Side-chain changes in an antibody Fv against a sorting domain protein of Confluentibacter flavum

Target, Secretion system C-terminal sorting domain-containing protein, Confluentibacter flavum: MVLKFGQVFEEINISIVNSMGQKIYNTTFNFSDAVTFGIGNASKGLYFVTVNTNTAETATLKFIKN
Starting antibody Fv, VH then VL: VH: EVQLQESGPSLVKPSQTLSLTCSVTGVSITSNVWNWIRKFPGNKFEYMGYIYSPENIYYNPSLKSRISFTRDTSKNQFYLKLNSVTTEDTATYYCAINQLRIWGAGTTVTVSS VL: DVVMTQSPVSLPVSLGDQASISCRSSQSLLFVTGNNFLHWFLQKPGQSPKLLIYKASNLNSGVPDRFSGSGSGTDFTFKISRVEAEDLGVYFCFQTRQRPLTFGGGTKLEIK

Folding the sequences together gives this model.
Amino acid sequence: MVLKFGQVFEEINISIVNSMGQKIYNTTFNFSDAVTFGIGNASKGLYFVTVNTNTAETATLKFIKN
Amino acid sequence: EVQLQESGPSLVKPSQTLSLTCSVTGVSITSNVWNWIRKFPGNKFEYMGYIYSPENIYYNPSLKSRISFTRDTSKNQFYLKLNSVTTEDTATYYCAINQLRIWGAGTTVTVSS
Amino acid sequence: DVVMTQSPVSLPVSLGDQASISCRSSQSLLFVTGNNFLHWFLQKPGQSPKLLIYKASNLNSGVPDRFSGSGSGTDFTFKISRVEAEDLGVYFCFQTRQRPLTFGGGTKLEIK
Repeated sequence: MVLKFGQVFEEINISIVNSMGQKIYNTTFNFSDAVTFGIGNASKGLYFVTVNTNTAETATLKFIKN
Repeated sequence: EVQLQESGPSLVKPSQTLSLTCSVTGVSITSNVWNWIRKFPGNKFEYMGYIYSPENIYYNPSLKSRISFTRDTSKNQFYLKLNSVTTEDTATYYCAINQLRIWGAGTTVTVSS
Repeated sequence: DVVMTQSPVSLPVSLGDQASISCRSSQSLLFVTGNNFLHWFLQKPGQSPKLLIYKASNLNSGVPDRFSGSGSGTDFTFKISRVEAEDLGVYFCFQTRQRPLTFGGGTKLEIK
């Protein structure tokens, strides 16, 4: 999965939970304007991706792995 | 080595537009977020904003109606324009990159009749 | 805007003394990674600002280890263990946790 931010952030934190609320991924990217991450070993299903940047921006995205 | 240098007029009359240039060596302007900061008399810094690309610009809300940023990738230069200046815009102006880790030397602008 | 309050405004010291500078923010500068987006720089007369400490406690490259930073959330401290003549100037904290970026009012380090 690729997210593009349109500017460089010093820190970008990506956190992913499954439909049961279990955190299965937590990674921080540094000095980046785009991030690439995946959950290739995870089960098929619904996942929630939370994105935080050091400048107080946050978003939660729904993702379906087939 | 990365070097930043601000240039422009040292004296501007009230109501005119202030135009400044940041000239860059040692890094491409397309690979960085370029910030403008000013320092008023009395050691007060104000963050003016940044340009990353023509589509990604931030202006401090305190200046938004008067300020614009542009760039020229062929000259590796960044530009600041500040409209309708008053004596309160008298300051030393800096460009900076890398989350304000690398600063230019600054250029002092006086707004006076 | 995040208000940055720095104290003291002026700090007279003798060479070899420890110096301590306080910076407080009106909002937490702590990020989910555990890092605090609070930084310290020095500006000497006629020179560009020079970064000393980033993310509260990390020394910038080439900065002597007599400089240190500490704190978390809203309260931060900058220290010089043994002041040298080359250390005089004005010290500033600033934050990159929230836009617009904001700065402390500065602390002038004076050699008595």

The structures and the effects on binding reported here came from a structural model; they are plausible, but none was confirmed by experiment. Binder residues carry the prefix H: or L:, target residues carry none, and numbering runs sequentially along each chain shown.

The modelled site combined strand residues (E11, N13, N26, T28, N52, T53, A56, E57) with loop residues (G6 to E10, F31, N54, T55). It was largely polar, with acidic residues at E10, E11 and E57. In the starting design, the heavy chain covered the G6 to V8 loop with H:V33, H:Y50, H:Y52 and H:N56, while H:Q99 reached E10 and F31. The light chain held the strands. L:F31 lay across E11, N13 and N52 to N54, L:F37 packed against E10, E11 and N54, and L:K55 paired its positive charge with E10 and E11. L:T33 and L:N35 hydrogen-bonded to E11, L:R97 bonded to the backbone around N54, and L:R99 reached Q7, T55 and E57. Each mutant below was compared with the incumbent, the best design up to that point.

1. Tried H:N56S, in CDR-H2; binding to the target was predicted to rise. H:N56 had packed on G6 and Q7. H:S56 kept the contact with G6 and added a side-chain hydrogen bond to its backbone. Elsewhere, the backbone of L:T96 gained a bond to T55, while L:R99 lost its bond to Q7. The smaller polar side chain probably suited close contact with a glycine. H:S56 was carried forward.

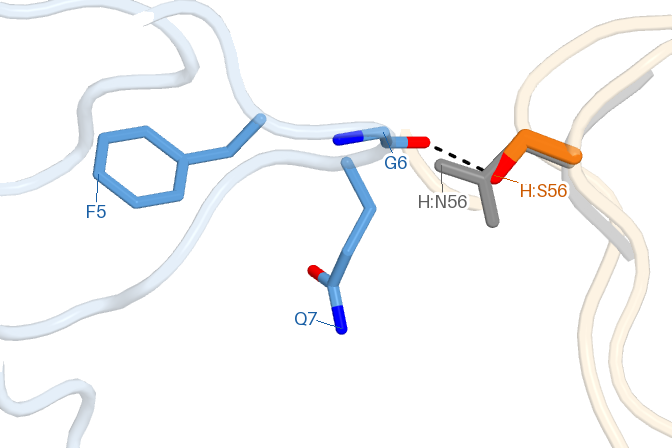
Close-up of H:N56S with target residues F5, G6 and Q7; the old side chain is gray, the new one orange and the target's residues blue. Each close-up shows one of several predicted models, with close polar atoms joined by dashes; the description keeps to bonds found in a majority of the models.

2. The L:N35K, L:N60Q variant, altered in CDR-L1 and CDR-L2, was predicted to be a weaker binder than the incumbent. L:N35 had hydrogen-bonded to E11; L:K35 replaced that bond with a salt bridge to the same residue. Position L:60 had no steady target contact before or after. The new charge pair was reasonable chemistry, but H:R101 lost its salt bridge with E10 and H:Q99 its bond to the backbone of V8. Those losses may have outweighed the gain, though the contacts do not settle it. The incumbent stayed.

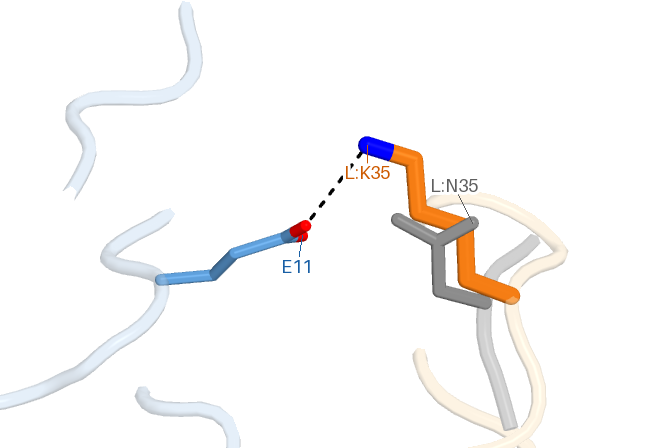
Close-up of L:N35K with target residue E11.

3. Following H:V33Y, in CDR-H1, the binder–target complex was predicted to show impaired binding. H:V33 had only packed on V8. H:Y33 packed on Q7 and V8 and formed side-chain hydrogen bonds to Q7 and to the backbone of V8. Around it, however, H:Y50 came away from Q7, H:Y52 from D33, and H:Q99 lost its bond to the backbone of V8. The larger ring probably gained its own contacts at its neighbours' expense. The mutation was not kept.

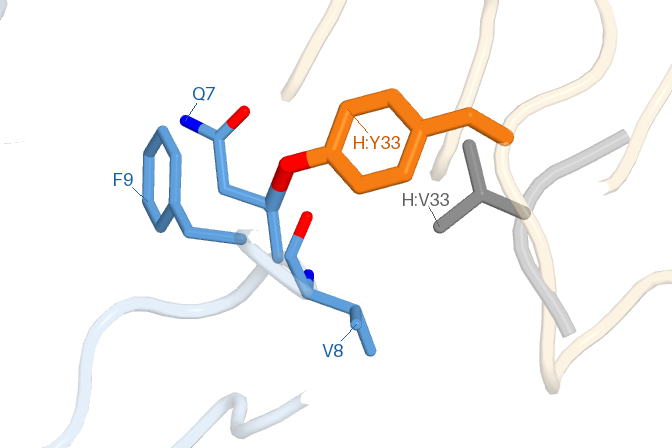
Close-up of H:V33Y with target residues Q7, V8 and F9.

4. Affinity annotation (H:Y52H, L:F37R): a large predicted decline from the incumbent. H:Y52, in CDR-H2, had packed on G6, Q7, V8 and D33 and hydrogen-bonded to D33. L:F37, in CDR-L1, had packed on E10, E11 and N54. The model found no reliable placement for the mutant, so its new contacts cannot be read. Giving up two broad aromatic contacts together probably cost a good deal, but the shares of the two mutations cannot be separated. The incumbent stayed.

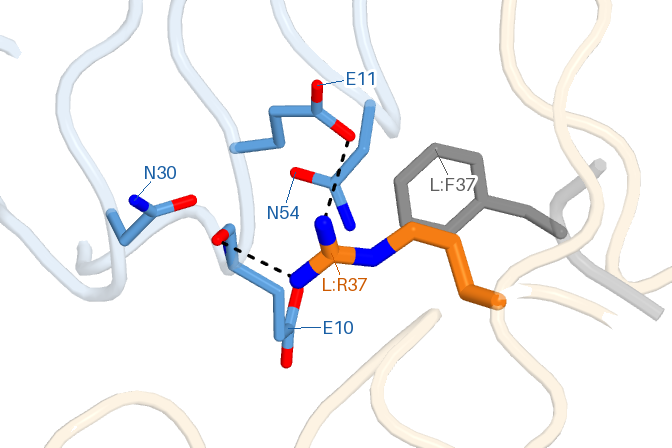
Close-up of L:F37R with target residues E10, E11, N30 and N54.

5. When H:V33F, H:Y50D, L:F37H and L:R99Y were applied together, contact with the target was predicted to weaken greatly. H:V33 had packed on V8, H:Y50 on Q7, and L:F37 on E10, E11 and N54, while L:R99 made only marginal contact with Q7, F9 and T55. No trustworthy arrangement emerged for the mutant. H:Y50D removed an aromatic ring and added negative charge near an acidic site, a likely liability, but none of the four mutations was isolated. All were dropped.

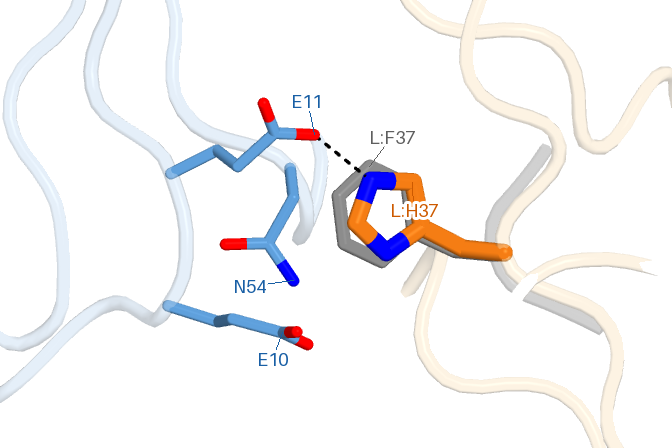
Close-up of L:F37H with target residues E10, E11 and N54.

6. Tried L:T33S, in CDR-L1, with L:R99H, in CDR-L3; binding to the target was predicted to rise. L:S33 preserved what L:T33 had done, hydrogen-bonding to E11 and packing on T28. L:R99 had made only glancing contact, whereas L:H99 packed on T55. Some contacts disappeared: H:Y52 with D33, H:Q99 with the backbone of V8, and L:V32 with N52. The firmer histidine contact may have helped, although the pair was not separated. Both mutations entered the incumbent.

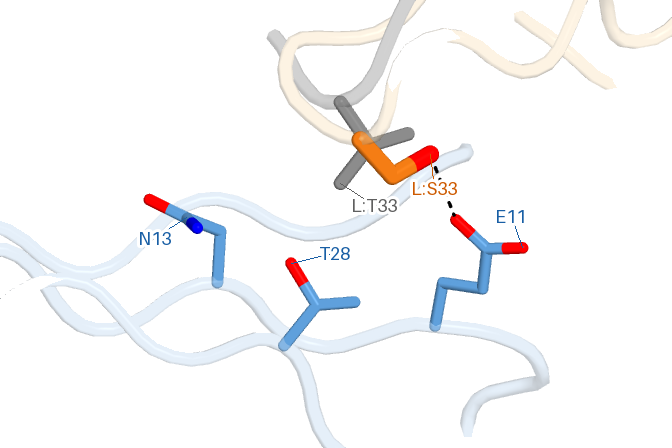
Close-up of L:T33S with target residues E11, N13 and T28.

7. The H:Q99E, L:F31Q, L:S33E, L:L101N variant was predicted to be a far weaker binder than the incumbent. The antibody shifted to a different pose. H:Q99 had packed on E10; H:E99 instead met N18, S19 and M20 and bonded to the backbone of S19. L:F31 lost its broad contact with E11, N13 and N52 to N54, leaving L:Q31 a faint touch on F48. L:S33 had bonded to E11, while L:E33 packed on F48 and T60. L:L101, marginal before, had no steady contact as asparagine. New negative charges facing E10 and E11 probably repelled the original site, but the mutations acted together. None was kept.

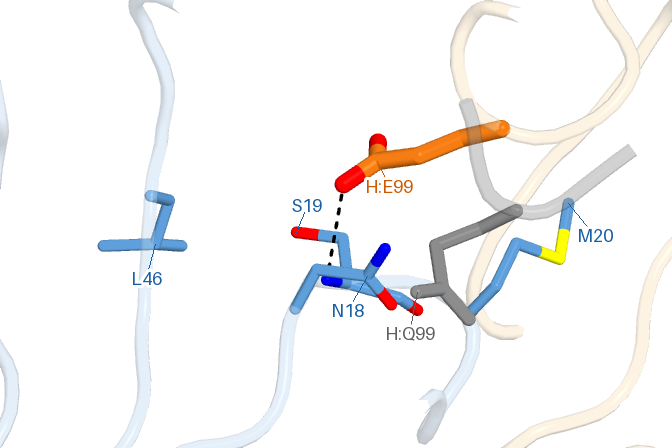
Close-up of H:Q99E, the old binder laid onto the new pose, with target residues N18, S19, M20 and L46.

8. Following L:K55L, in CDR-L2, the complex was predicted to show severely impaired binding. L:K55 had packed on E10 and formed salt bridges with E10 and E11. L:L55 packed on S19 in a changed pose. With no other mutation present, the result pointed to the lysine itself: leucine cannot supply the positive charge that probably helped hold the antibody over this acidic pair. The incumbent stayed.

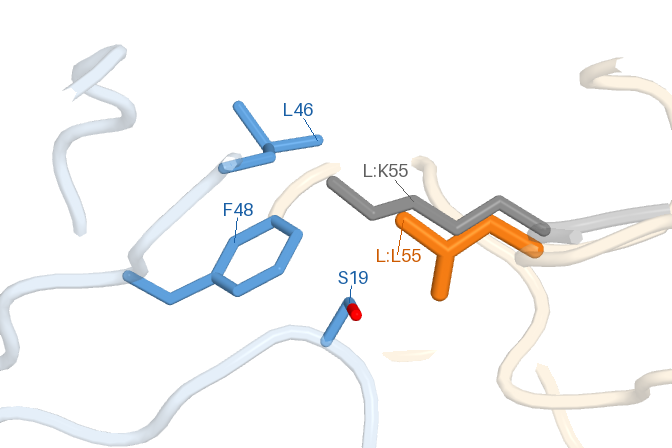
Close-up of L:K55L, the old binder laid onto the new pose, with target residues S19, L46 and F48.

9. Affinity annotation (L:R97L): a large predicted decline from the incumbent. In CDR-L3, the side chain of L:R97 had hydrogen-bonded to the backbone of N54, and its own backbone had bonded to that of A56. L:L97 merely packed on N54, and both bonds were gone. L:V32 regained packing on N52, evidently too little to compensate. A nonpolar side chain cannot replace arginine's hydrogen bond, the likely reason for the loss. The mutation was rejected.

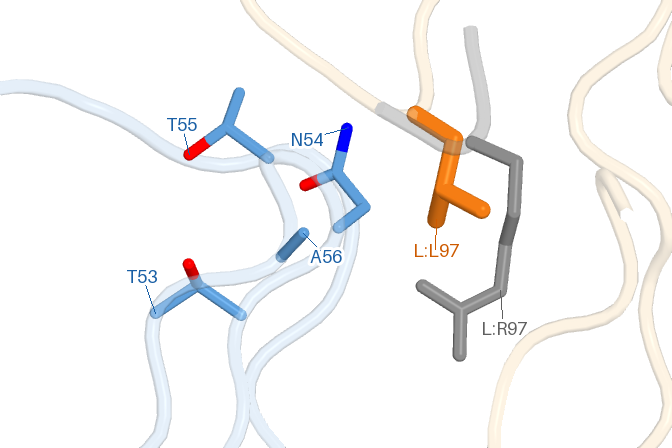
Close-up of L:R97L with target residues T53, N54, T55 and A56.

10. When H:Y50L, H:Y52H, L:F31R and L:F37R were applied together, contact with the target was predicted to weaken greatly. H:Y50 had packed on and hydrogen-bonded to Q7, and H:Y52 had packed on G6, Q7 and V8. L:F31 had covered E11, N13 and N52 to N54, and L:F37 had covered E10, E11 and N54. The model could not place the mutant with confidence. Arginine's charge might seem suited to the glutamates, but it probably did not replace the aromatic packing. No single mutation can be blamed, and the incumbent stayed.

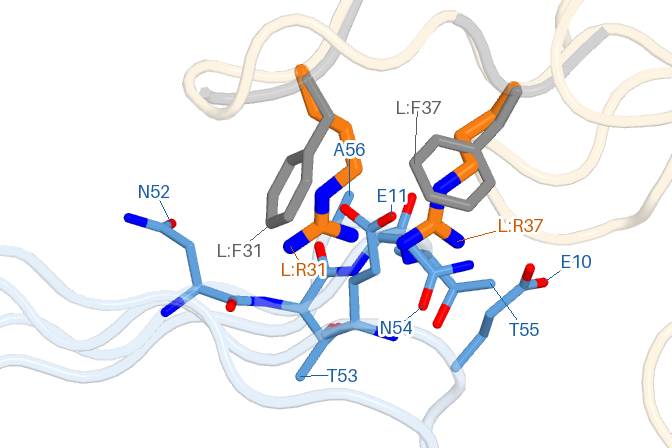
Close-up of L:F31R and L:F37R, the variant laid onto the earlier design's pose, with target residues E10, E11, N52, T53, N54, T55 and A56.

11. Tried H:V33Y, H:Y52F, H:S56N and L:T96S; binding to the target was predicted to drop sharply. H:Y33 hydrogen-bonded to the backbone of V8 and packed on that residue, which H:V33 had scarcely met. H:F52 kept V8 but lost G6 and Q7. H:S56 had bonded to Q7; H:N56 packed there and bonded to the backbone of G6. Position L:96 kept its backbone bond to N54. Elsewhere, H:Y50 left Q7, H:Q99 exchanged E10 for the target's F31, and H:R101 lost its salt bridge with E10. That lost charge pair may have contributed, but the mutations were not separated. None was retained.

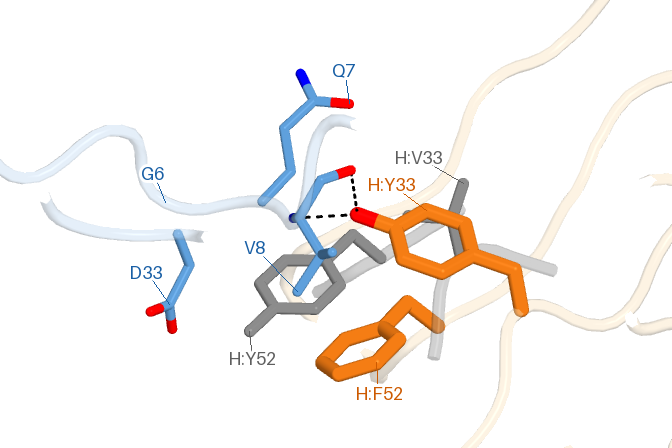
Close-up of H:Y52F and H:V33Y with target residues G6, Q7, V8 and D33.

12. The H:N98W, L:F37R variant was predicted to be a weaker binder than the incumbent. H:N98, in CDR-H3, had only grazed the target's F31, and H:W98 made no steady contact. L:R37 still packed on E10 and N54 and formed salt bridges with E10 and E11, but L:K55 lost its packing and both of its salt bridges. The new arginine probably competed with the lysine for the same acidic pair, leaving little net gain. The incumbent stayed.

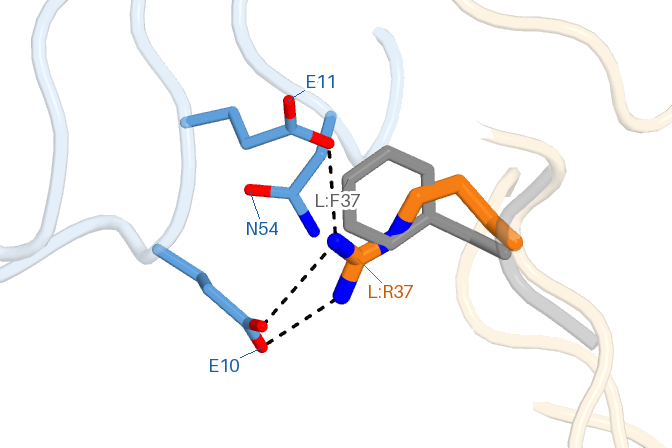
Close-up of L:F37R with target residues E10, E11 and N54.

13. Following H:V33T, H:S56R, H:R101I and L:R97Y, the complex was predicted to show severely impaired binding. H:V33 had made slight contact with Q7 and V8, H:S56 had bonded to Q7, H:R101 had paired with E10, and L:R97 had bonded to the backbone of N54 and A56. The mutant had no dependable pose. Isoleucine cannot form a salt bridge, so H:R101I probably carried a cost, but it was not tested alone. All four were discarded.

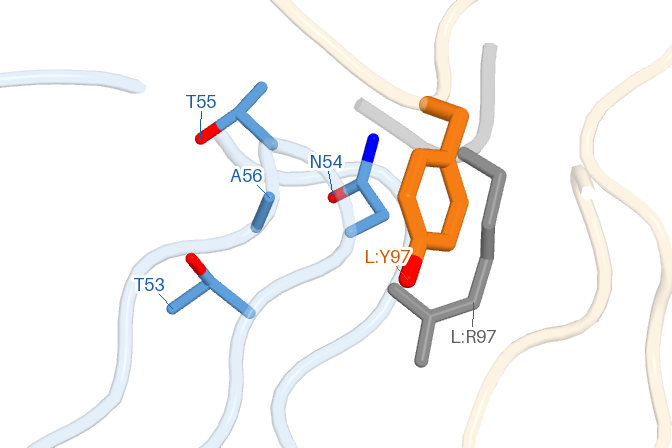
Close-up of L:R97Y with target residues T53, N54, T55 and A56.

14. Affinity annotation (H:S31D, H:N32D, H:V33Y, L:L59R): a predicted improvement over the incumbent. H:Y33 hydrogen-bonded to Q7 and to the backbone of V8 and packed on V8, where H:V33 had made slight contact. H:Y52 gained a side-chain bond to the backbone of V8. H:D31, H:D32 and L:R59 had no steady target contact. H:Y50 lost packing on Q7, H:Y52 on G6, and H:Q99 on E10. The polar tyrosine contacts probably helped, yet H:V33Y alone had fared worse on an earlier incumbent, so its benefit seems to depend on context. All four mutations were carried forward.

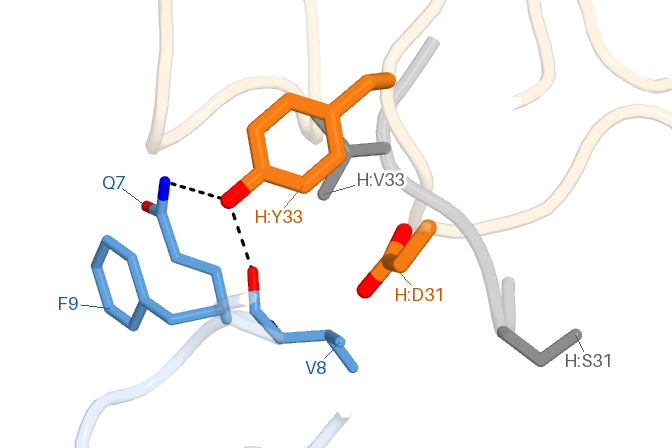
Close-up of H:V33Y and H:S31D with target residues Q7, V8 and F9.

15. When L:S33F was applied, contact with the target was predicted to weaken greatly. L:S33 had hydrogen-bonded to E11 and packed on T28. The model gave no reliable pose for L:F33. Phenylalanine is much larger and its side chain cannot hydrogen-bond as serine's does, which probably made it a poor match here. The incumbent stayed.

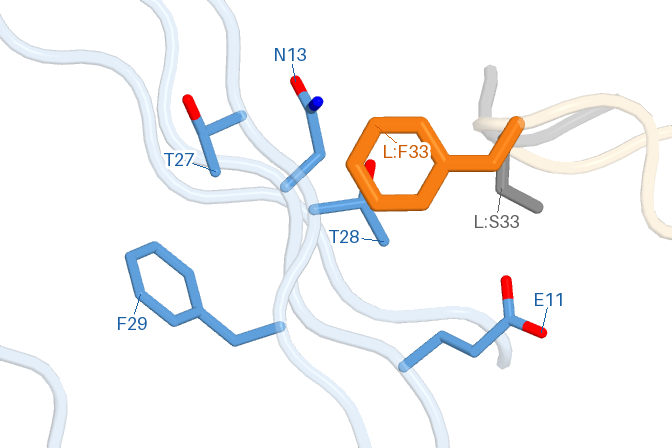
Close-up of L:S33F, the variant laid onto the earlier design's pose, with target residues E11, N13, T27, T28 and F29.

The best design was therefore the mutant from paragraph 14, carrying H:S31D, H:N32D, H:V33Y, H:N56S, L:T33S, L:L59R and L:R99H. It was predicted to bind far better than the starting antibody.

Final design, VH then VL: VH: EVQLQESGPSLVKPSQTLSLTCSVTGVSITDDYWNWIRKFPGNKFEYMGYIYSPESIYYNPSLKSRISFTRDTSKNQFYLKLNSVTTEDTATYYCAINQLRIWGAGTTVTVSS VL: DVVMTQSPVSLPVSLGDQASISCRSSQSLLFVSGNNFLHWFLQKPGQSPKLLIYKASNRNSGVPDRFSGSGSGTDFTFKISRVEAEDLGVYFCFQTRQHPLTFGGGTKLEIK

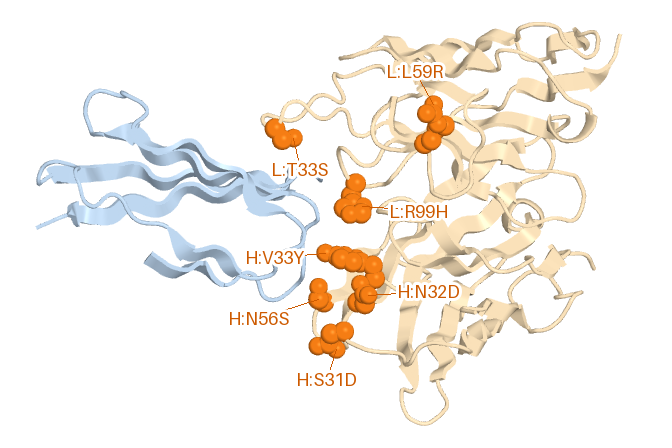
The whole final complex, with the target pale blue, the binder pale orange and the side chains that differ from the start shown as orange spheres.

For this target, the predictions favored a light chain that answers the acidic strand with both charge and polarity. The clearest evidence came from mutations tested alone. L:55 wanted lysine, facing E10 and E11, and L:97 wanted arginine, bonding to the backbone of N54. L:33 wanted a small hydroxyl side chain beside E11 and T28; phenylalanine there was strongly disfavored, and glutamate appeared only in a failing combination.

The aromatic positions L:31 and L:37 appeared to want phenylalanine. Every replacement at either position came with a predicted loss, but always alongside other mutations, so the individual costs remain uncertain. An added arginine or lysine near E10 and E11 was not automatically useful, even when it formed a salt bridge.

On the heavy chain, the G6 to V8 loop favored small, polar serine at H:56 and seemed to favor tyrosine at H:50 and H:52, though changes at those two positions were never isolated. Tyrosine at H:33 was favored only in the final combination. Histidine at L:99 accompanied a gain, but was not separated from L:T33S. The predictions advise against removing the L:55 charge, the L:97 hydrogen bonds or the small side chain at L:33, and suggest caution with extra negative charge facing E10 and E11.